# Substitutions in a nanobody against a DRTGG domain

The binder covers a patch of helices and loops on a DRTGG domain-containing protein from an Erysipelotrichaceae bacterium, a surface that mixes nonpolar side chains with glutamates. All structures here are modeled, and every effect on binding is a prediction, not a measurement.

Target: MKISELIEKTGFSLATRNLETEAEVTGVYCGDLLSWVMGRGEPGQAWITVQVHNNVIAVALLREFSCVIIADGAMVSEDLIQKAEEEQLVLIESKLPVYETAQKLNALGL

Starting nanobody: EVQLVESGGGVVQPGGSLRLSCVASRIITRLKRVAWYRQTPGNQRDWLATIFPVLPNHYADSVKGRFTVSRDNAKNTVYLQMNSLRPEDTALYYCRDGIRRYWGQGTLVTVSS

Predicted complex (target, then binder):
């Protein structure tokens, strides 16, 4: 499933509006502890987290996640968006808590 | 389809140094985020280092302090400087374009006395 299809079907908001959304999403990883995410994340996964620190970008790129979904309405700063766009990492925002955010992706077959 | 070319591998004694290079096959492909990996037979590729356009470079604990990633934008080339080499560093070394997610064909590094 492409990121663009994921956004359309979930109704989540694209934060990195200057980026293309054609990459494939192959799975989902949920978690906020960056050391665990570095050990367990897999390429192509959409990463659901409430973390908004710059290290989120580095971890996502090192694990080669397809996108990051910032859940639970956590505030995504302009600085984080700008850095993500420069690194070509797609950021998406969900107002739903982590579990309900994951349920929406699971309902799409992810 | 090969989009990246690694070079600079070879045979070196323990404690020695090598510098690997990564270039794009097509002249118009600008290297931005590039990662280095290595692979031994029967194992998955291990991440070593990543050079970012706008973030600090990151290194795996196993090579931190011995390996350095760098770039020369004029030559559109990314380097991996490997110092204090050990027999355990013997592997096939790959660069990977982090944006386009292409791999190179690899360059062999052998560290033996």
């Amino acid at each position: 499933m492409k990121i663009s299809e994921l956004i359309e079907k979930t109704g989540f908001s694209l934060a990195t509006r200057n980026l293309e959304t054609e990459a494939e999403v192959t799975g989902v990883y949920c978690g906020d502890l960056l050391s665990w995410v570095m050990g367990r994340g897999e390429p192509g996964q959409a990463w659901i987290t409430v973390q908004v620190h710059n290290n989120v970008i580095a971890v996502a790129l090192l694990r080669e996640f397809s996108c990051v979904i910032i859940a639970d309405g956590a505030m995504v700063s302009e600085d984080l968006i700008q850095k993500a766009e420069e690194e070509q990492l797609v950021l998406i925002e969900s107002k739903l808590p982590v579990y309900e955010t994951a349920q929406k992706l699971n309902a799409l077959g992810l | 389809e090969v989009q990246l070319v690694e070079s600079g591998g070879g045979v070196v004694q323990p404690g020695g140094s090598l510098r690997l290079s990564c270039v794009a096959s097509r002249i118009i492909t600008r290297l931005k985020r590039v990662a280095w990996y290595r692979q031994t037979p029967g194992n998955q590729r291990d991440w070593l280092a990543t050079i970012f356009p706008v973030l600090p470079n990151h290194y795996a604990d196993s090579v931190k302090g011995r390996f350095t990633v760098s770039r020369d934008n004029a030559k559109n080339t990314v380097y991996l400087q490997m110092n204090s080499l050990r027999p355990e560093d013997t592997a096939l070394y790959y660069c990977r374009d982090g944006i386009r997610r292409y791999w190179g064909q690899g360059t062999l590094v052998t560290v033996s006395s």

Numbering is sequential along each chain, not by an antibody scheme. The starting nanobody, which has no reliably modeled placement, is the initial running best.

## Round 1: T50G

Is T50G likely to hurt the interaction with the target?

Prediction: No, it should help. The binder gains a defined placement, with G50 in CDR2 only grazing target L62. Removing threonine's branched side chain may make room for that leucine. T50G is carried forward.

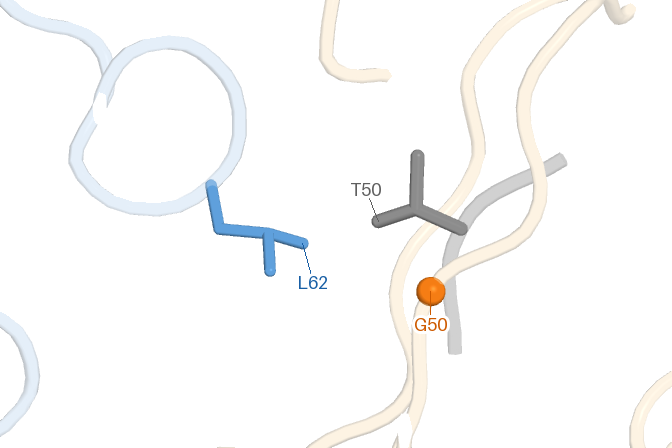
T50G near target L62, with the old side chain gray, the new one orange and target residues blue. Here and below, any dashes link polar atoms that lie close in one sampled model; the discussion ignores those that don't recur across predictions.

## Round 2: L55I

Is binding worse or better with L55I?

Prediction: Better. This CDR2 side chain trades target I57 and A58 for L61, still touching E87 and keeping a backbone hydrogen bond to it. The binder shifts: K32 meets target Q88, R33 bonds to that residue's backbone, and Y37 bonds to target E64. These gains may outweigh the nonpolar contacts that binder W47 and F52 give up. L55I is kept.

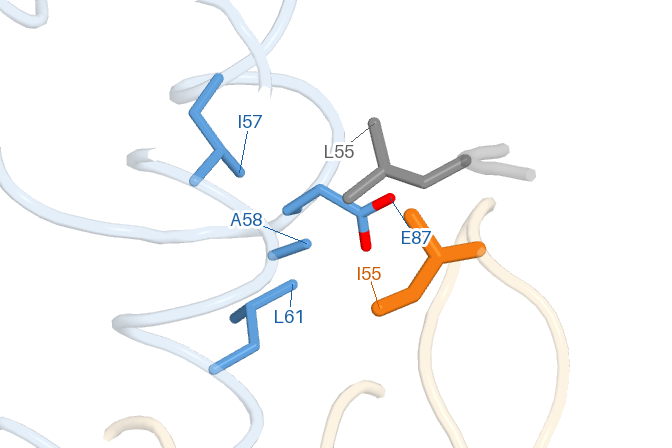
L55I with target I57, A58, L61 and E87.

## Round 3: V54N/R100S

Does V54N/R100S represent an improvement in binding?

Prediction: No, a large regression. V54 in CDR2 rests against target E87 and bonds to it through the backbone, while R100 in CDR3 forms a salt bridge with target E20. With neutral polar residues at both positions, no dependable placement emerges. Either substitution could be responsible.

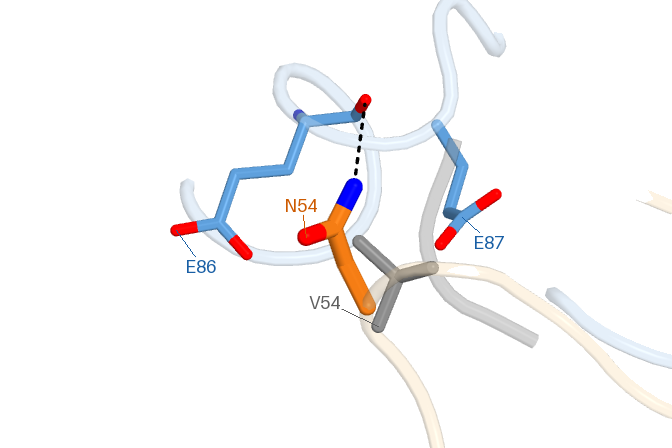
V54N with target E86 and E87.

## Round 4: V54R/Y102K

Does V54R/Y102K bind less well than the running best?

Prediction: Yes, much less well. R54 keeps the backbone bond to target E87 and reaches E86, but CDR3 position 102 makes no lasting contact before or after. The binder shifts, losing the K32, R33 and Y37 contacts gained in round 2. Added positive charge does not appear sufficient on this acidic surface, though the two effects cannot be separated.

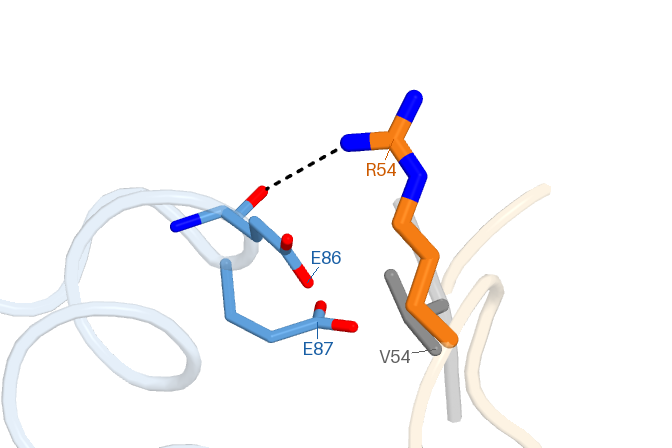
V54R with target E86 and E87.

## Round 5: H58M

Is H58M predicted to bind more strongly?

Prediction: No, it appears to bind more weakly. H58 in CDR2 lies against target L62, whereas methionine moves to target A58 and V59. The binder shifts, gaining W47 contacts and a salt bridge from R33 to target E87, but surrendering the round 2 gains. A ring may cover L62 better than a flexible chain.

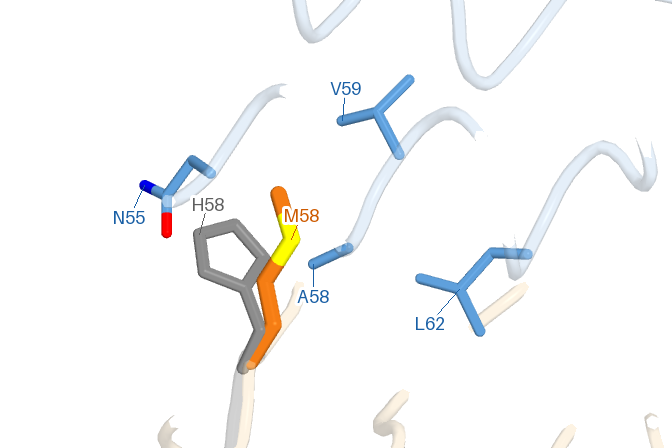
H58M with target N55, A58, V59 and L62, the old binder overlaid on the new pose.

## Round 6: R33K

Is binding enhanced by R33K?

Prediction: No, greatly diminished. R33 in CDR1 touches target L61 and E87 and hydrogen-bonds to the backbone of E87 and Q88. Lysine keeps the charge, yet the placement becomes uncertain. Arginine's flat guanidinium group, able to bond in several directions, probably matters more than charge alone.

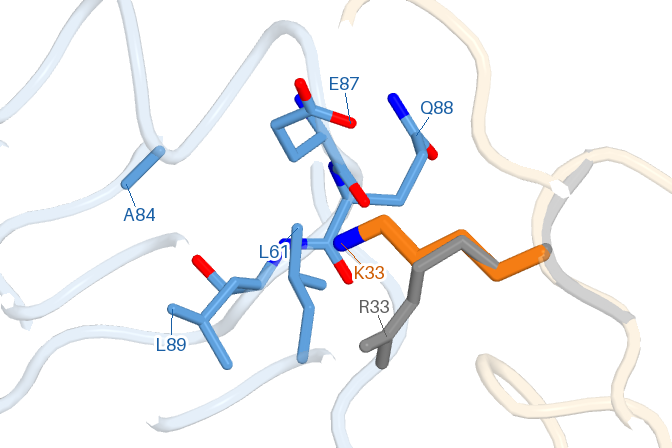
R33K overlaid on the earlier pose, with target L61, E87 and Q88.

## Round 7: F52P/Y102F

Is F52P/Y102F likely to hurt the interaction?

Prediction: Yes, it likely hurts it badly. F52 in CDR2 covers target L61 and L62, while Y102 has no stable contact. The variant finds no reliable placement. Proline removes the aromatic ring and constrains the backbone, making it the likelier cause, but this pair cannot establish that.

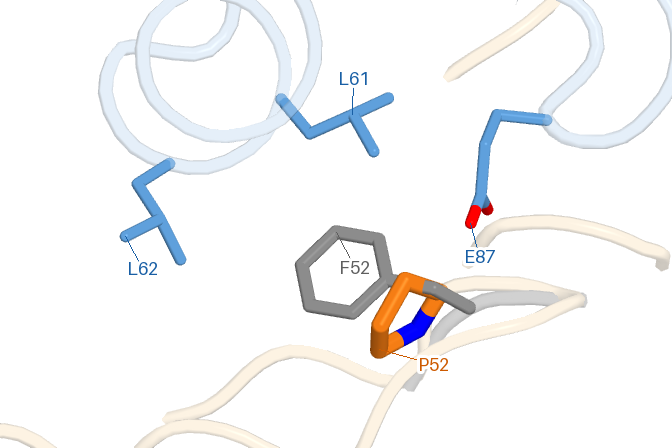
F52P overlaid on the earlier pose, with target L61, L62 and E87.

## Round 8: R33K/Y102F

Is binding worse or better with R33K/Y102F?

Prediction: Much worse. Without the arginine that bonds to the backbone of target E87 and Q88, the placement is again uncertain. R33K alone does the same, so all this shows about Y102F is that it offers no rescue.

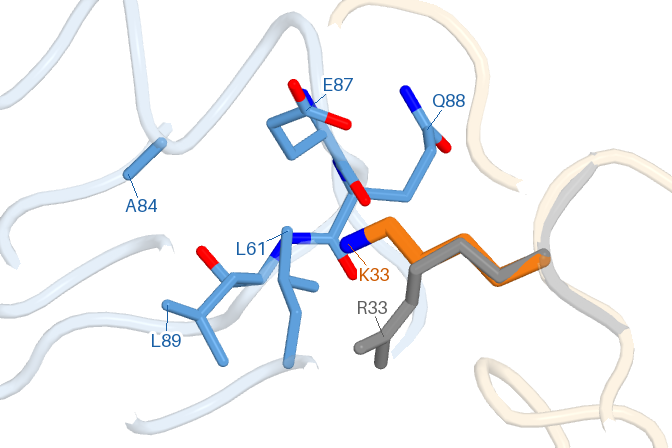
R33K overlaid on the earlier pose, with target L61, E87 and Q88.

## Round 9: R101K

Does R101K represent an improvement in binding?

Prediction: No, a large regression. R101 in CDR3 touches target A23, E64 and S66 and bonds to the E64 backbone. Lysine only brushes this area, while binder R96 gains a salt bridge with E64. The contacts do not readily explain so large a drop.

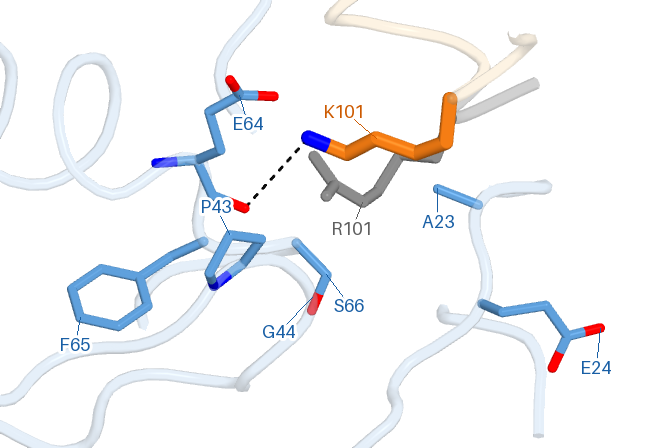
R101K with target A23, E64, F65 and S66.

## Round 10: R101Y

Does R101Y bind less well than the running best?

Prediction: No, about as well. Tyrosine holds none of arginine's contacts, and binder R96 again pairs with target E64. Those arginine contacts therefore seem dispensable, and their loss alone cannot explain the lysine result. The running best keeps R101.

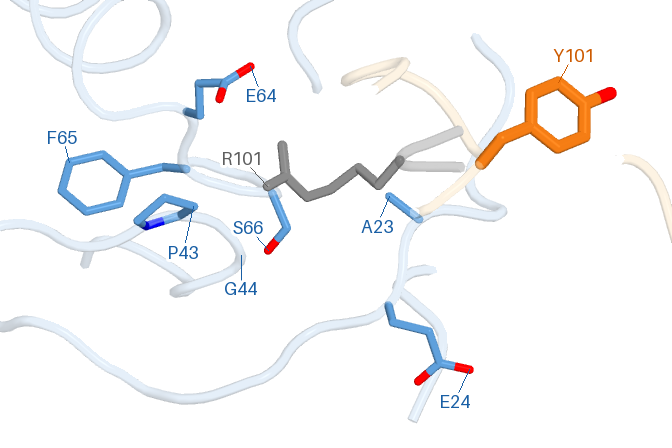
R101Y with target A23, E64 and S66.

## Round 11: H58Y

Is H58Y predicted to bind more strongly?

Prediction: No, it appears comparable. Tyrosine retains target L62 and adds M38, N55, A58 and V59. The binder shifts as it does with methionine, forfeiting the round 2 gains, and the ring's broader coverage may just offset that cost. H58 stays.

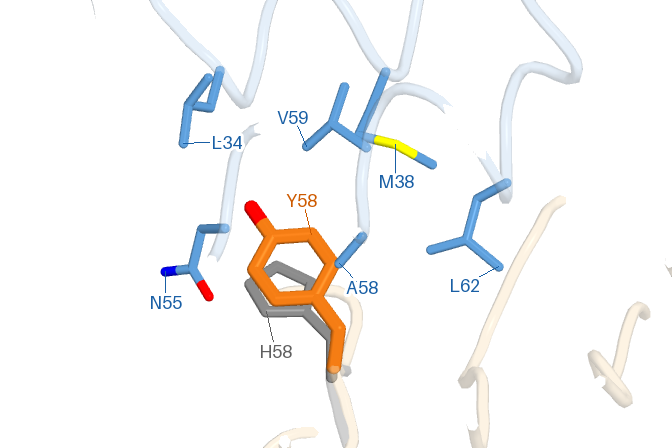
H58Y with target M38, N55, A58, V59 and L62, the old binder overlaid on the new pose.

## Round 12: R101M

Is binding enhanced by R101M?

Prediction: Yes, enhanced. Methionine retains only target S66, and binder R96 pairs with target E64. Binder R33 gains contact with target Q88 but loses its bond to the E87 backbone. The R96 salt bridge also forms with lysine and tyrosine, so it cannot alone explain the gain. R101M joins T50G and L55I in the running best.

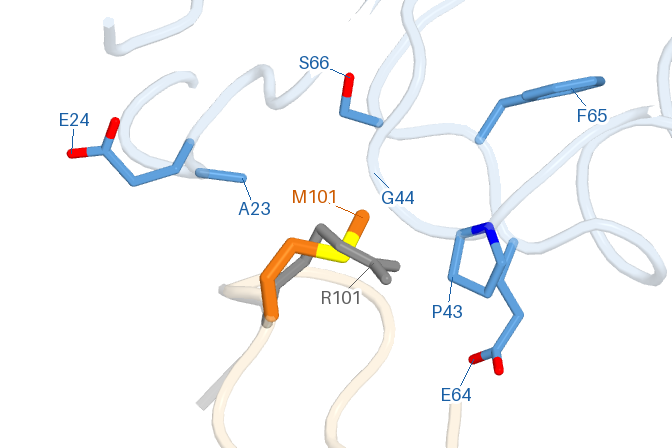
R101M with target A23, E64 and S66.

## Round 13: P53S

Is P53S likely to hurt the interaction?

Prediction: Yes, it likely hurts it severely. P53 in CDR2 sits against target E87. Serine replaces that contact with a backbone hydrogen bond, and binder I55 slips from E87 toward target A58. Proline's rigid ring may hold the loop in shape, a benefit the new bond does not replace.

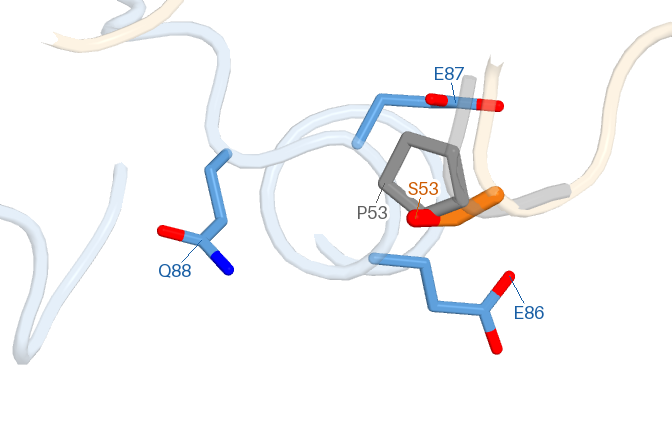
P53S with target E86, E87 and Q88.

## Round 14: F52D

Is binding worse or better with F52D?

Prediction: Much worse. The ring covering target L61 and L62 becomes a small carboxylate, and no convincing placement remains. Aspartate is a poor partner for leucines and may be repelled by nearby glutamates. This lone substitution supports the need for nonpolar bulk suspected in round 7.

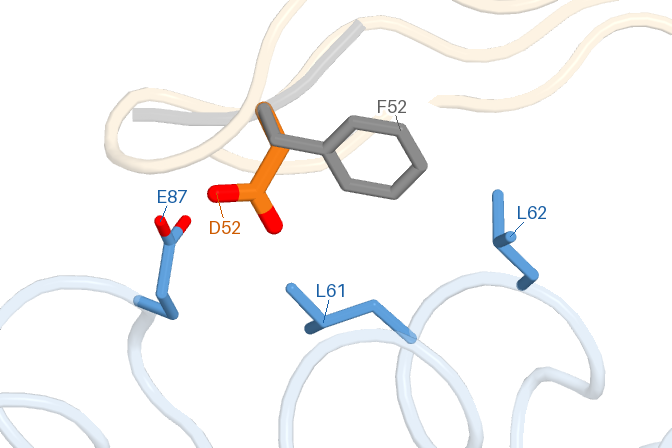
F52D overlaid on the earlier pose, with target L61, L62 and E87.

## Round 15: R100I

Does R100I represent an improvement in binding?

Prediction: No, a regression. R100 forms a salt bridge with target E20, whereas isoleucine only skims E20 and A23. A short nonpolar side chain cannot pair with glutamate, which probably accounts for the decline.

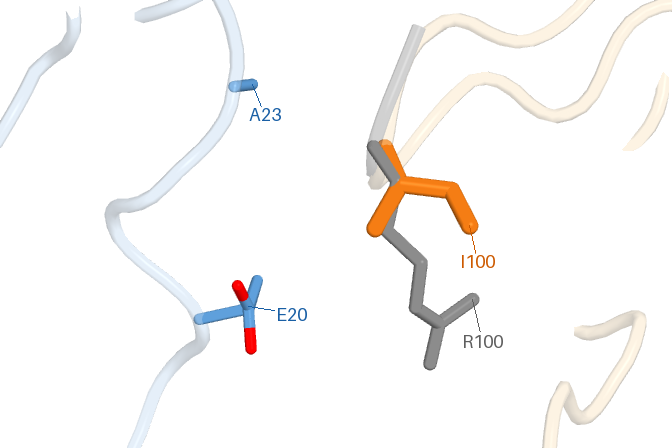
R100I with target E20 and A23.

## Round 16: P53K

Does P53K bind less well than the running best?

Prediction: Yes, much less well. Like serine, lysine exchanges proline's close fit against target E87 for a backbone bond, and its charge yields no salt bridge. Similar results from such different side chains point to the loss of proline itself.

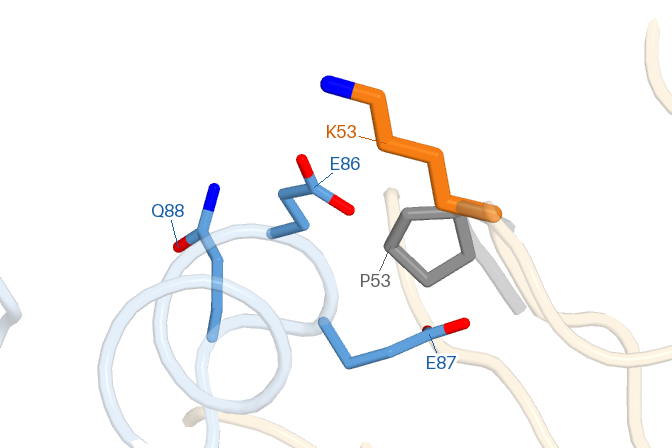
P53K with target E86, E87 and Q88.

## Round 17: I55L/M101G

Is I55L/M101G predicted to bind more strongly?

Prediction: Yes, it appears to bind more strongly. Leucine touches target A58 and L61 and keeps the backbone bond to E87, while glycine gives up methionine's contact with target S66. Binder Y37 and R96 now reach target P43, and R33 regains its bond to the E87 backbone. Removing bulk at 101 may let the surfaces close, but this comparison cannot divide the credit. Both substitutions are kept.

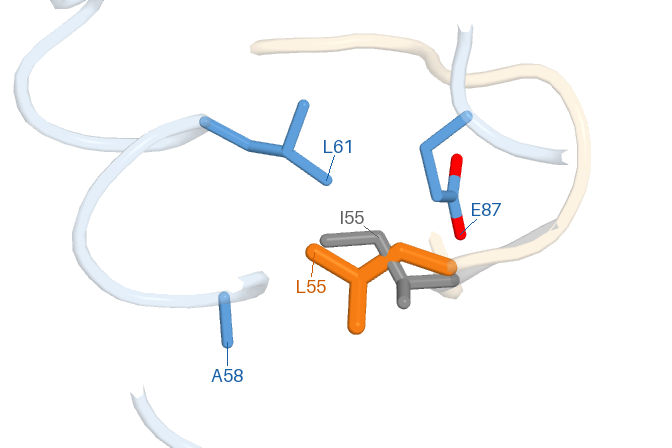
I55L with target A58, L61 and E87.

## The resulting design

The overall best comes from round 17 and is predicted to bind far better than the start, with a confidently modeled interface. Because position 55 is leucine again, the net change is T50G/R101G.

Final nanobody: EVQLVESGGGVVQPGGSLRLSCVASRIITRLKRVAWYRQTPGNQRDWLAGIFPVLPNHYADSVKGRFTVSRDNAKNTVYLQMNSLRPEDTALYYCRDGIRGYWGQGTLVTVSS

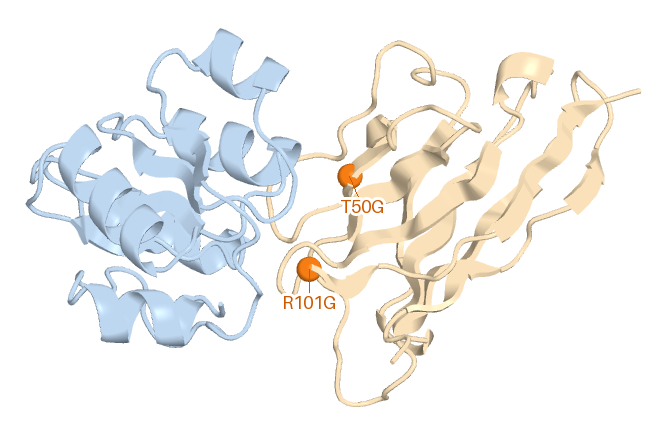
The final complex, with the target pale blue, the binder pale orange and the substituted positions as orange spheres.

## What this target wants from a binder

The predictions favor nonpolar cover for target A58, L61 and L62, supplied by binder W47, F52, L55 and H58. Position 52 suits an aromatic ring, 55 takes leucine or isoleucine, and 58 accepts histidine or tyrosine. Glycine is preferred to threonine at 50.

Around target E87 and Q88, they favor arginine at binder 33 and proline at 53, with backbone bonds from V54 and L55 and side-chain contact from K32 and I99. Binder Y37 and R96 engage target P43 and E64, and R100 supplies a positive partner for target E20. Binder position 101 needs no target contact, and glycine or methionine serves well.

The predictions argue against lysine at 33 or 101, aspartate at 52, replacing P53, methionine at 58 and isoleucine at 100. Although the surface is acidic, they favor specific, well-placed arginines over simply adding positive charge.